Side-chain swaps in a minibinder for NAD(P)H-hydrate epimerase

The starting design is a 64-residue, three-helix minibinder that sits against a helix near the N-terminus of NAD(P)H-hydrate epimerase from Rhodobacterales and reaches into the neighbouring loops. All the structures and binding outcomes here are computed, not measured.

Target: MSGAVPADCLTSAQMRAVERAAMASGAVTGRTLMERAGRGVVEALRARRSDLVVPGQRAVVLCGPGNNGGDGYVIARLLREAGLDVGVFGMGAIPDLPPDARANAEVWRELGEIASLEVVALPADGAPVLVIDSLFGIGQRGPLDDVLAPVHRAVGRCRGAVFMVAVDVPTGYDADAGTMLAAQPLSADLIVTFHRAKPAHRMPPLADTALVVAGIGL

Starting design: MEDKYDNFDNLGPTIIRLLDDMEDPEDKERLYALLNEFDEKGLSGEEMKRRFKEFLEEYRRSKQ

A model of the two together, with the target as the first chain:
Amino acid sequence: MSGAVPADCLTSAQMRAVERAAMASGAVTGRTLMERAGRGVVEALRARRSDLVVPGQRAVVLCGPGNNGGDGYVIARLLREAGLDVGVFGMGAIPDLPPDARANAEVWRELGEIASLEVVALPADGAPVLVIDSLFGIGQRGPLDDVLAPVHRAVGRCRGAVFMVAVDVPTGYDADAGTMLAAQPLSADLIVTFHRAKPAHRMPPLADTALVVAGIGL
Amino acid sequence: MEDKYDNFDNLGPTIIRLLDDMEDPEDKERLYALLNEFDEKGLSGEEMKRRFKEFLEEYRRSKQ
């Protein structure tokens, strides 16, 4: 891994260190950071595609088994509160999730179901669908082909327009090296990352994707 | 001695403020290395604070 980090980027290790330093001092909790991250995604989406953040719009949120999945559960709740028709497909059993992600998954369960990612489906009726890729962020490691296979099948069967939002880093890319962790990583129409860009965001092909860096109070 | 980098009770943002203000790429690399050490060794909050204080003292001496 090259030590030449582009200006204004943090590697995965550096981002984890900054977050731990912030939380260890007591200035902020992980729960608060997760709430801010989810809100940042929804705000970025509103700014770019306000037409997709309206009552009745269908959304599918893909939640991984870690804290990036926790951001997804926050986003699902916020979109539901905005009146969207939200389906959530998750990885990992709720009791096994990290504490903040677990808490947010439990809040979501008061509003809706969490189906297995293995049975992910998009609406079949030709209307547009918003997809939130919250599977993995800075900690993702490959190979991810088996994780992504059901998502690719669902997207491939979809007859309507799909607007794909990647939370932090599109699933299938190493955040530091920008290399592929699957034969077919997920695409993104919008990437929302937190605090600082990661090196992968400055590398092909992700450098050509719309990127928002949301502040989370760090 | 008052300095905007002496806020050890708000360590994460303080480290980032120093990183953003540094102009010398070699200084930045040393601070990046400190962040890597925090993650790699899983340092506690007090250990991270101590290590940053040591870093900051060395950094200030290098700029005299």

The target helix offers small nonpolar side chains at A13, A17, V18, A21 and A22, which the binder covers with residues including L11, I16, L35, F38 and M48. Around them, binder D20 and D39 form salt bridges with target R196 and R16, respectively. Each variant is built on the best design so far, the reference, and compared with it. Swaps always refer to the binder.

The first swap is D39E in helix 2, where the aspartate lies against target A13 and pairs with target R16. The variant is predicted to bind more weakly. Glutamate keeps those contacts, reaches target A17 and adds a salt bridge to target R20, so the contacts alone don't explain the loss. Perhaps the longer side chain costs more to hold in place.

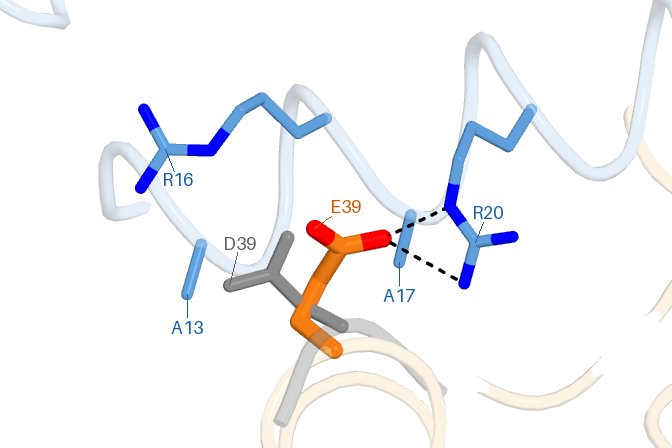
D39E beside target A13, R16, A17 and R20, with the old side chain in gray, the new one in orange and the target's residues in blue. Throughout, dashed lines are the polar contacts of just the one model drawn; the description keeps to bonds found in a majority of the models.

Next come G12D, P13G and D20E together in helix 1. G12 grazes target V18, A21 and A22, P13 rests on target A22 and L218, and D20 pairs with target R196. Predicted binding is far weaker, and no reliable pose emerges. Putting aspartate against a nonpolar surface is one possible cause, but this variant cannot separate the three swaps.

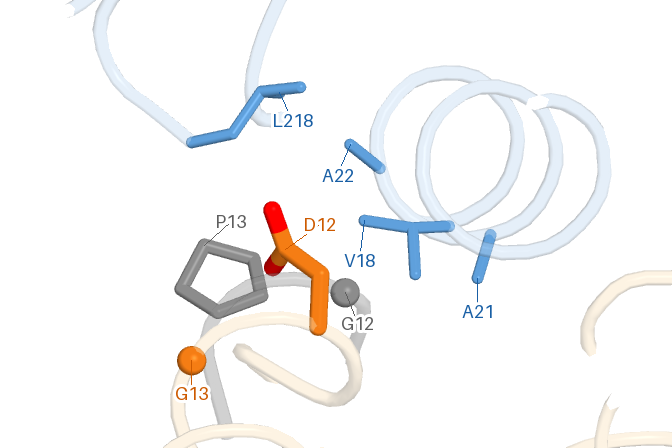
G12D and P13G with target V18, A21, A22 and L218.

M48E replaces a helix 3 methionine that lies across target R20 and A21. This design is predicted to bind far more weakly. It has no dependable pose to inspect, but methionine probably covers the alanine and the hydrocarbon stem of the arginine, a job that suits a carboxylate poorly despite the positive charge nearby.

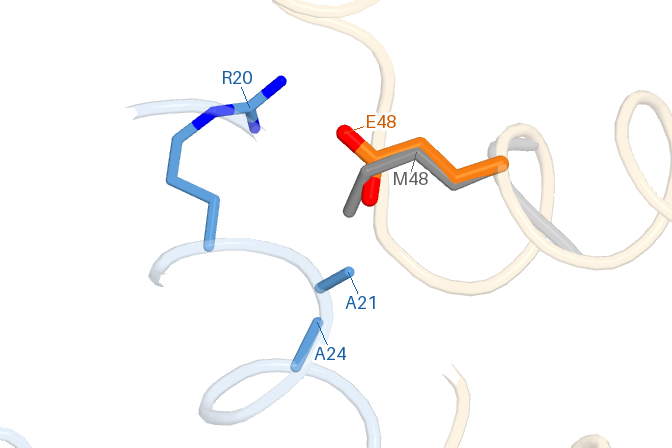
M48E overlaid on the reference pose, with target R20, A21 and A24.

In helix 2, Y32L changes a tyrosine that contacts target L10 and Q14. The variant is predicted to bind more tightly and becomes the reference. Leucine keeps only the contact with target Q14, so added contact is not the explanation. Its stronger preference for helices, or an easier fit, may help.

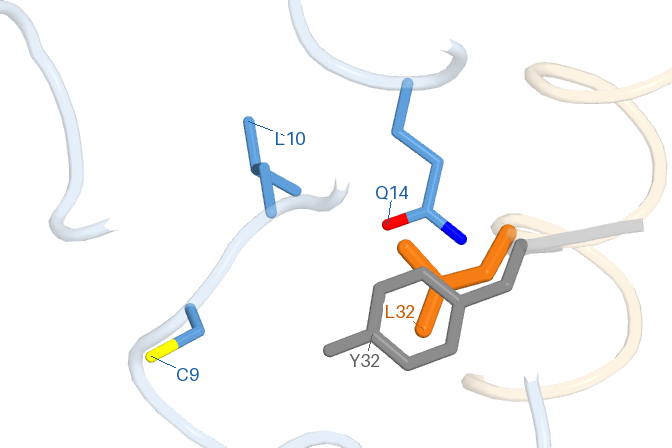
Y32L with target C9, L10 and Q14.

L11I alters the helix 1 leucine resting on target A21. Binding is predicted to weaken, so L11 stays. Isoleucine still meets that alanine, but the backbone hydrogen bond between binder D9 and target S25 gives way to a hydrogen bond from binder N10. Branching closer to the backbone may shift the adjoining loop.

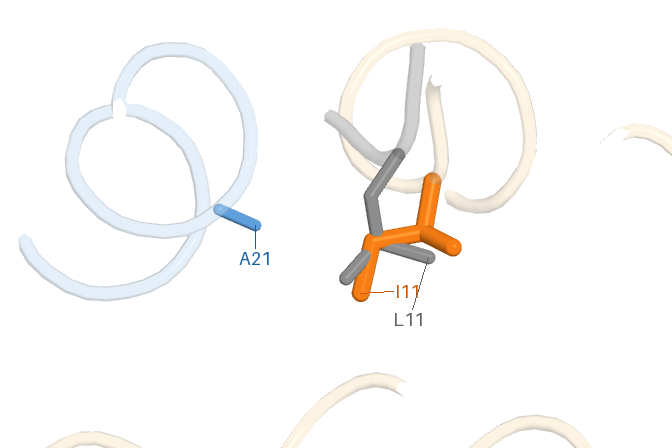
L11I next to target A21.

D39L puts leucine in place of the aspartate that touches target A13 and pairs with target R16. The prediction is for much weaker binding, with no trustworthy placement of the binder. Leucine branches much as aspartate does but cannot form a salt bridge, which suggests that the charge matters.

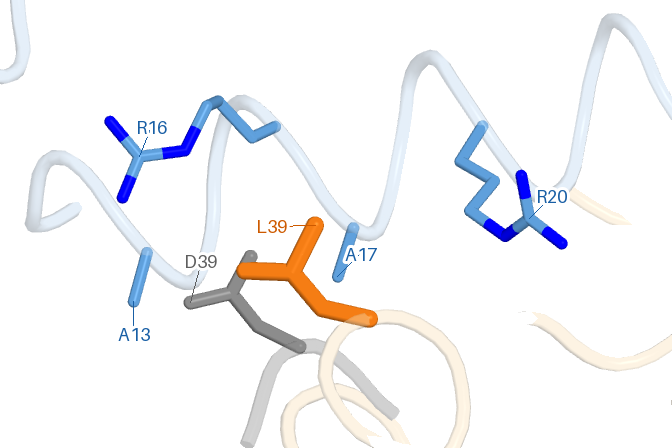
D39L with target A13, R16, A17 and R20.

G42E adds a side chain to a loop glycine that only brushes target R20. Predicted binding is essentially unchanged, and the reference keeps its glycine. The glutamate also makes only glancing contact with that arginine. Opposite charges probably gain little from mere proximity when both can stay surrounded by water.

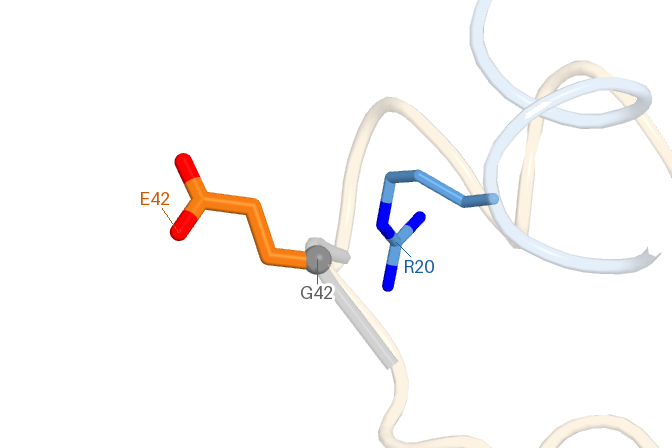
G42E near target R20.

D39V returns to the aspartate facing target A13 and R16. The valine version is predicted to bind far more weakly and yields no convincing pose. It removes the charge, as leucine does, and is also less comfortable in a helix. Taken with the glutamate result, this suggests that the site prefers an acid, and a short one.

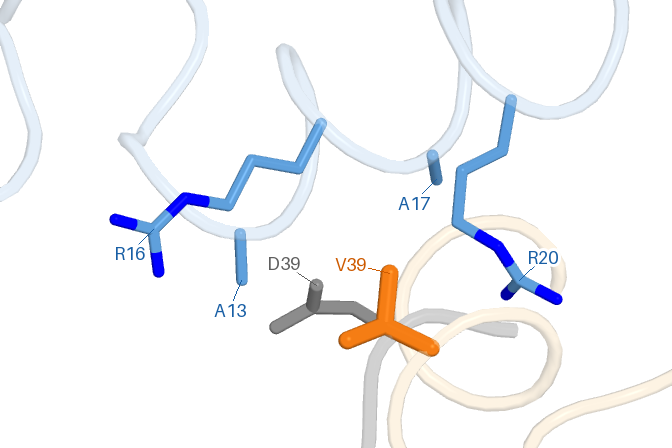
D39V with target A13, R16, A17 and R20.

Another variant combines I16L, G42E and K49V. I16 in helix 1 contacts target V18 and H195, G42 skims target R20, and K49 in helix 3 has no consistent contact with the target. The combination is predicted to bind more tightly, and all three swaps enter the reference. L16 keeps target V18 and trades target H195 for R196 and L218, while E42 remains marginal and V49 makes no lasting contact. A better fit for leucine is plausible, especially as G42E alone changes little, but an indirect contribution from V49 cannot be excluded.

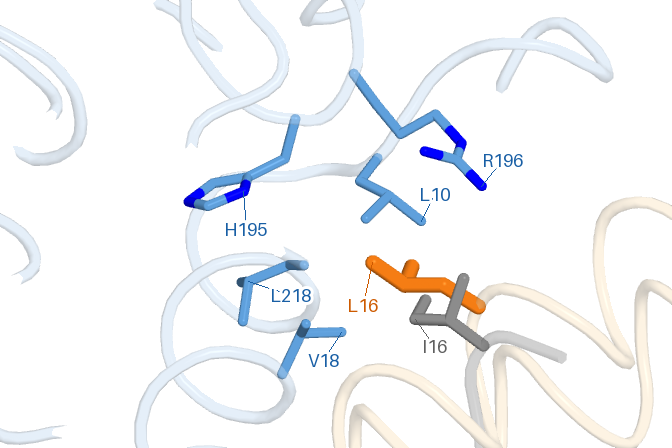
I16L among target L10, V18, H195, R196 and L218.

G12D now appears alone, at the glycine lightly touching target V18, A21 and A22. Computed binding becomes far weaker, and the binder cannot be placed with confidence. Helix 1 probably passes too close to this nonpolar patch to accommodate a charged side chain. This swap could also account for the earlier result with P13G and D20E, although the background differs.

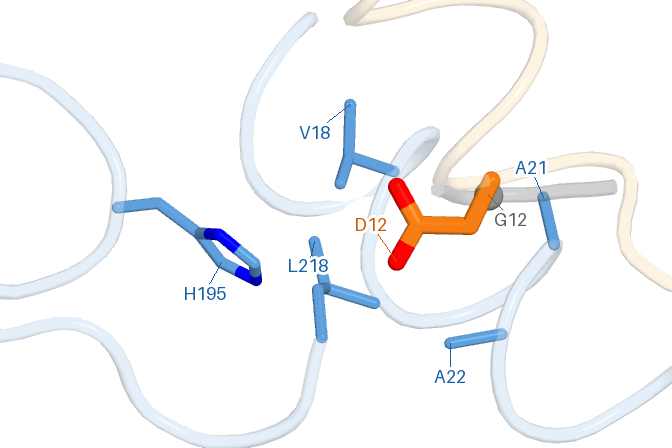
G12D with target V18, A21, A22, H195 and L218.

L16A, L18E and L32Y are made together. L16 sits against target V18, R196 and L218, binder L18 in helix 1 has no regular partner on the target, and L32 meets target Q14. The result is predicted to bind much more weakly, without a credible pose. Alanine removes most of a packing side chain, glutamate might disturb the binder's own fold, and tyrosine undoes an earlier gain, but their shares of the loss are unknown.

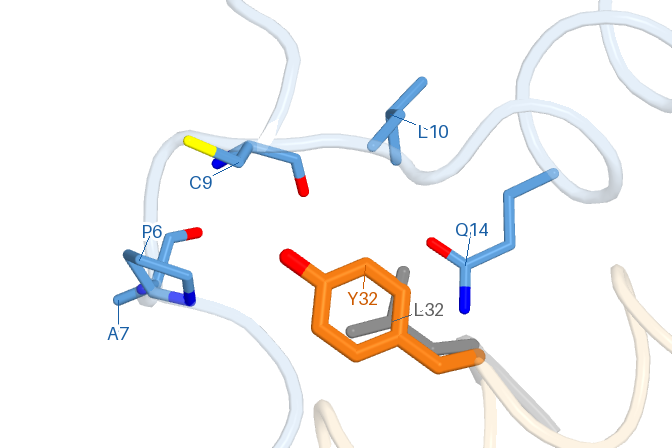
L32Y overlaid on the reference pose, with target P6, A7, C9, L10 and Q14.

P13G on its own removes the helix 1 proline that rests on target A22 and L218. Tighter binding is predicted, and the swap is carried forward. Glycine only just reaches target L218, so the contacts offer no clear explanation. A freer backbone may let the start of the helix settle better. This same swap was part of the far poorer variant with G12D and D20E, a reminder that a combination says little about each member.

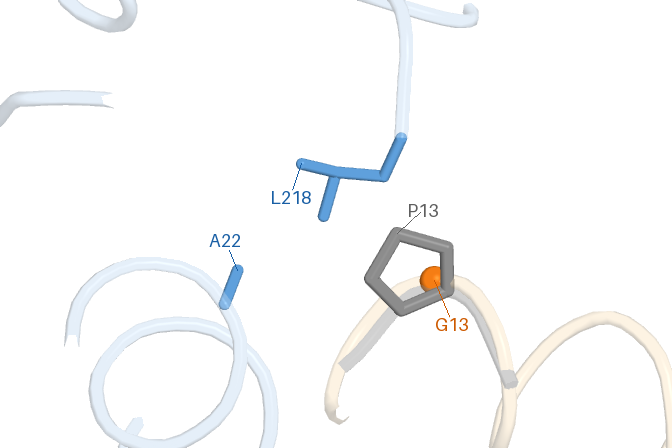
P13G beside target A22 and L218.

N36L replaces a helix 2 asparagine that touches target Q14 and hydrogen-bonds to it. The variant is predicted to bind more weakly. Leucine loses that glutamine and makes only faint contact with target A13, so the likely cost is a polar interaction given up with little packing in return.

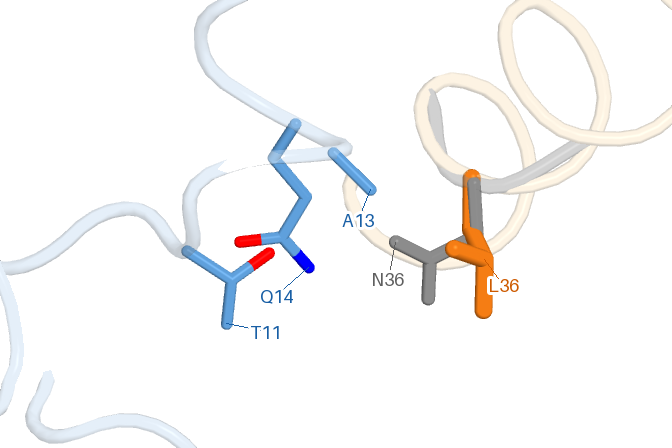
N36L with target T11, A13 and Q14.

F38Q, D39M and M48D change helices 2 and 3 at once. F38 covers target A17 and hydrogen-bonds through its backbone to target R20, D39 engages target A13 and R16, and M48 lies over target R20 and A21. Predicted binding weakens sharply, and no reliable pose remains. Two nonpolar side chains become polar while the partner of target R16 loses its charge, and any of these changes could contribute.

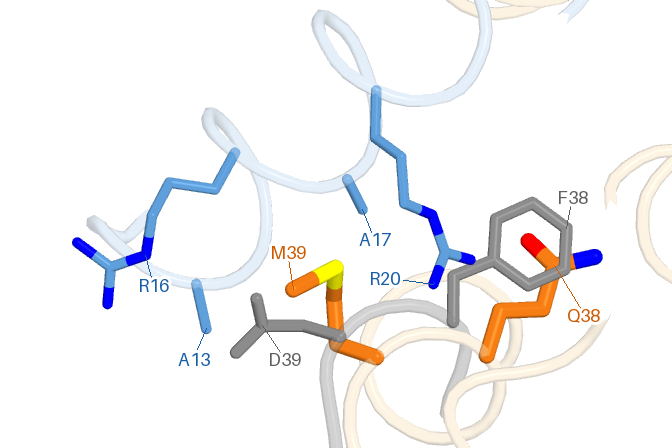
D39M and F38Q with target A13, R16, A17 and R20.

M48Q puts a neutral, polar side chain of similar length where methionine meets target R20 and A21. This variant is predicted to bind more weakly, so methionine stays. Glutamine retains only target A21, and binder F38 loses both its contact with target A17 and its backbone hydrogen bond to target R20. Methionine may therefore help position the arginine and the neighbouring phenylalanine, a nonpolar role consistent with the larger loss for M48E.

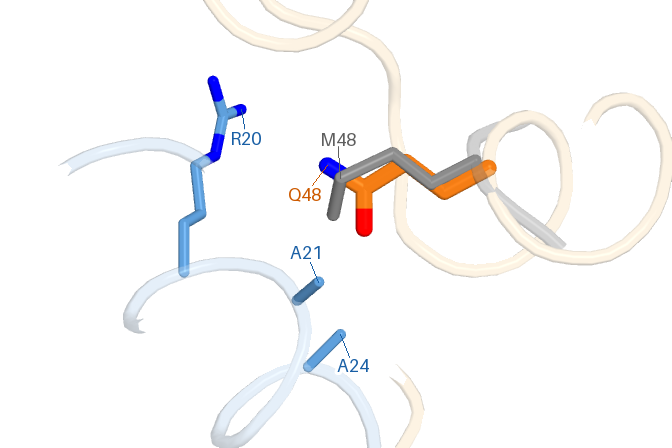
M48Q with target R20, A21 and A24.

The best design overall carries P13G, I16L, Y32L, G42E and K49V. It is predicted to bind far more tightly than the starting design, and its interface is modelled with confidence.

Final design: MEDKYDNFDNLGGTILRLLDDMEDPEDKERLLALLNEFDEKELSGEEMVRRFKEFLEEYRRSKQ

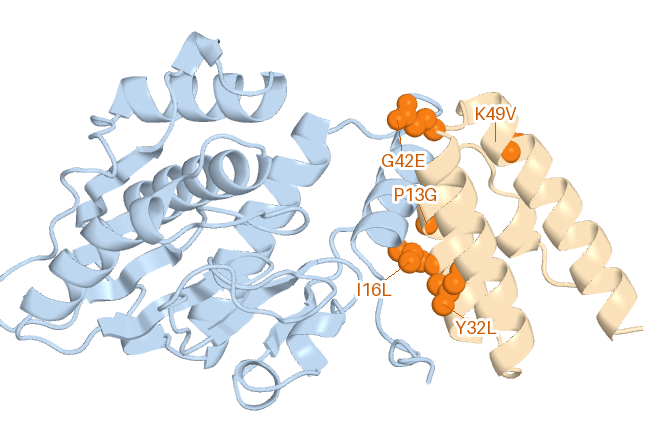
The final complex, with the target in pale blue, the binder in pale orange and the side chains that differ from the start as orange spheres.

For this target, the predictions favor nonpolar cover over its alanine-rich helix. Binder L11 and M48 sit on target A21, binder L35 and F38 on target A17, and binder L16 spans target V18, R196 and L218. Leucine does better than isoleucine at binder position 11 and tyrosine at 32, while its advantage at 16 is seen only in combination. Glycine is preferred to aspartate at 12 and to proline at 13.

Around that patch, the favored design pairs binder D39 with target R16, binder N36 with target Q14, and binder D20 with target R196, although D20 is never varied alone. Backbone hydrogen bonds link binder D9 to target S25, and binder F38 and L43 to target R20. The binder changes to avoid, going by the predictions, are an acid at 12, a polar or charged residue at 48, a nonpolar replacement for N36, and a longer or uncharged side chain in place of D39.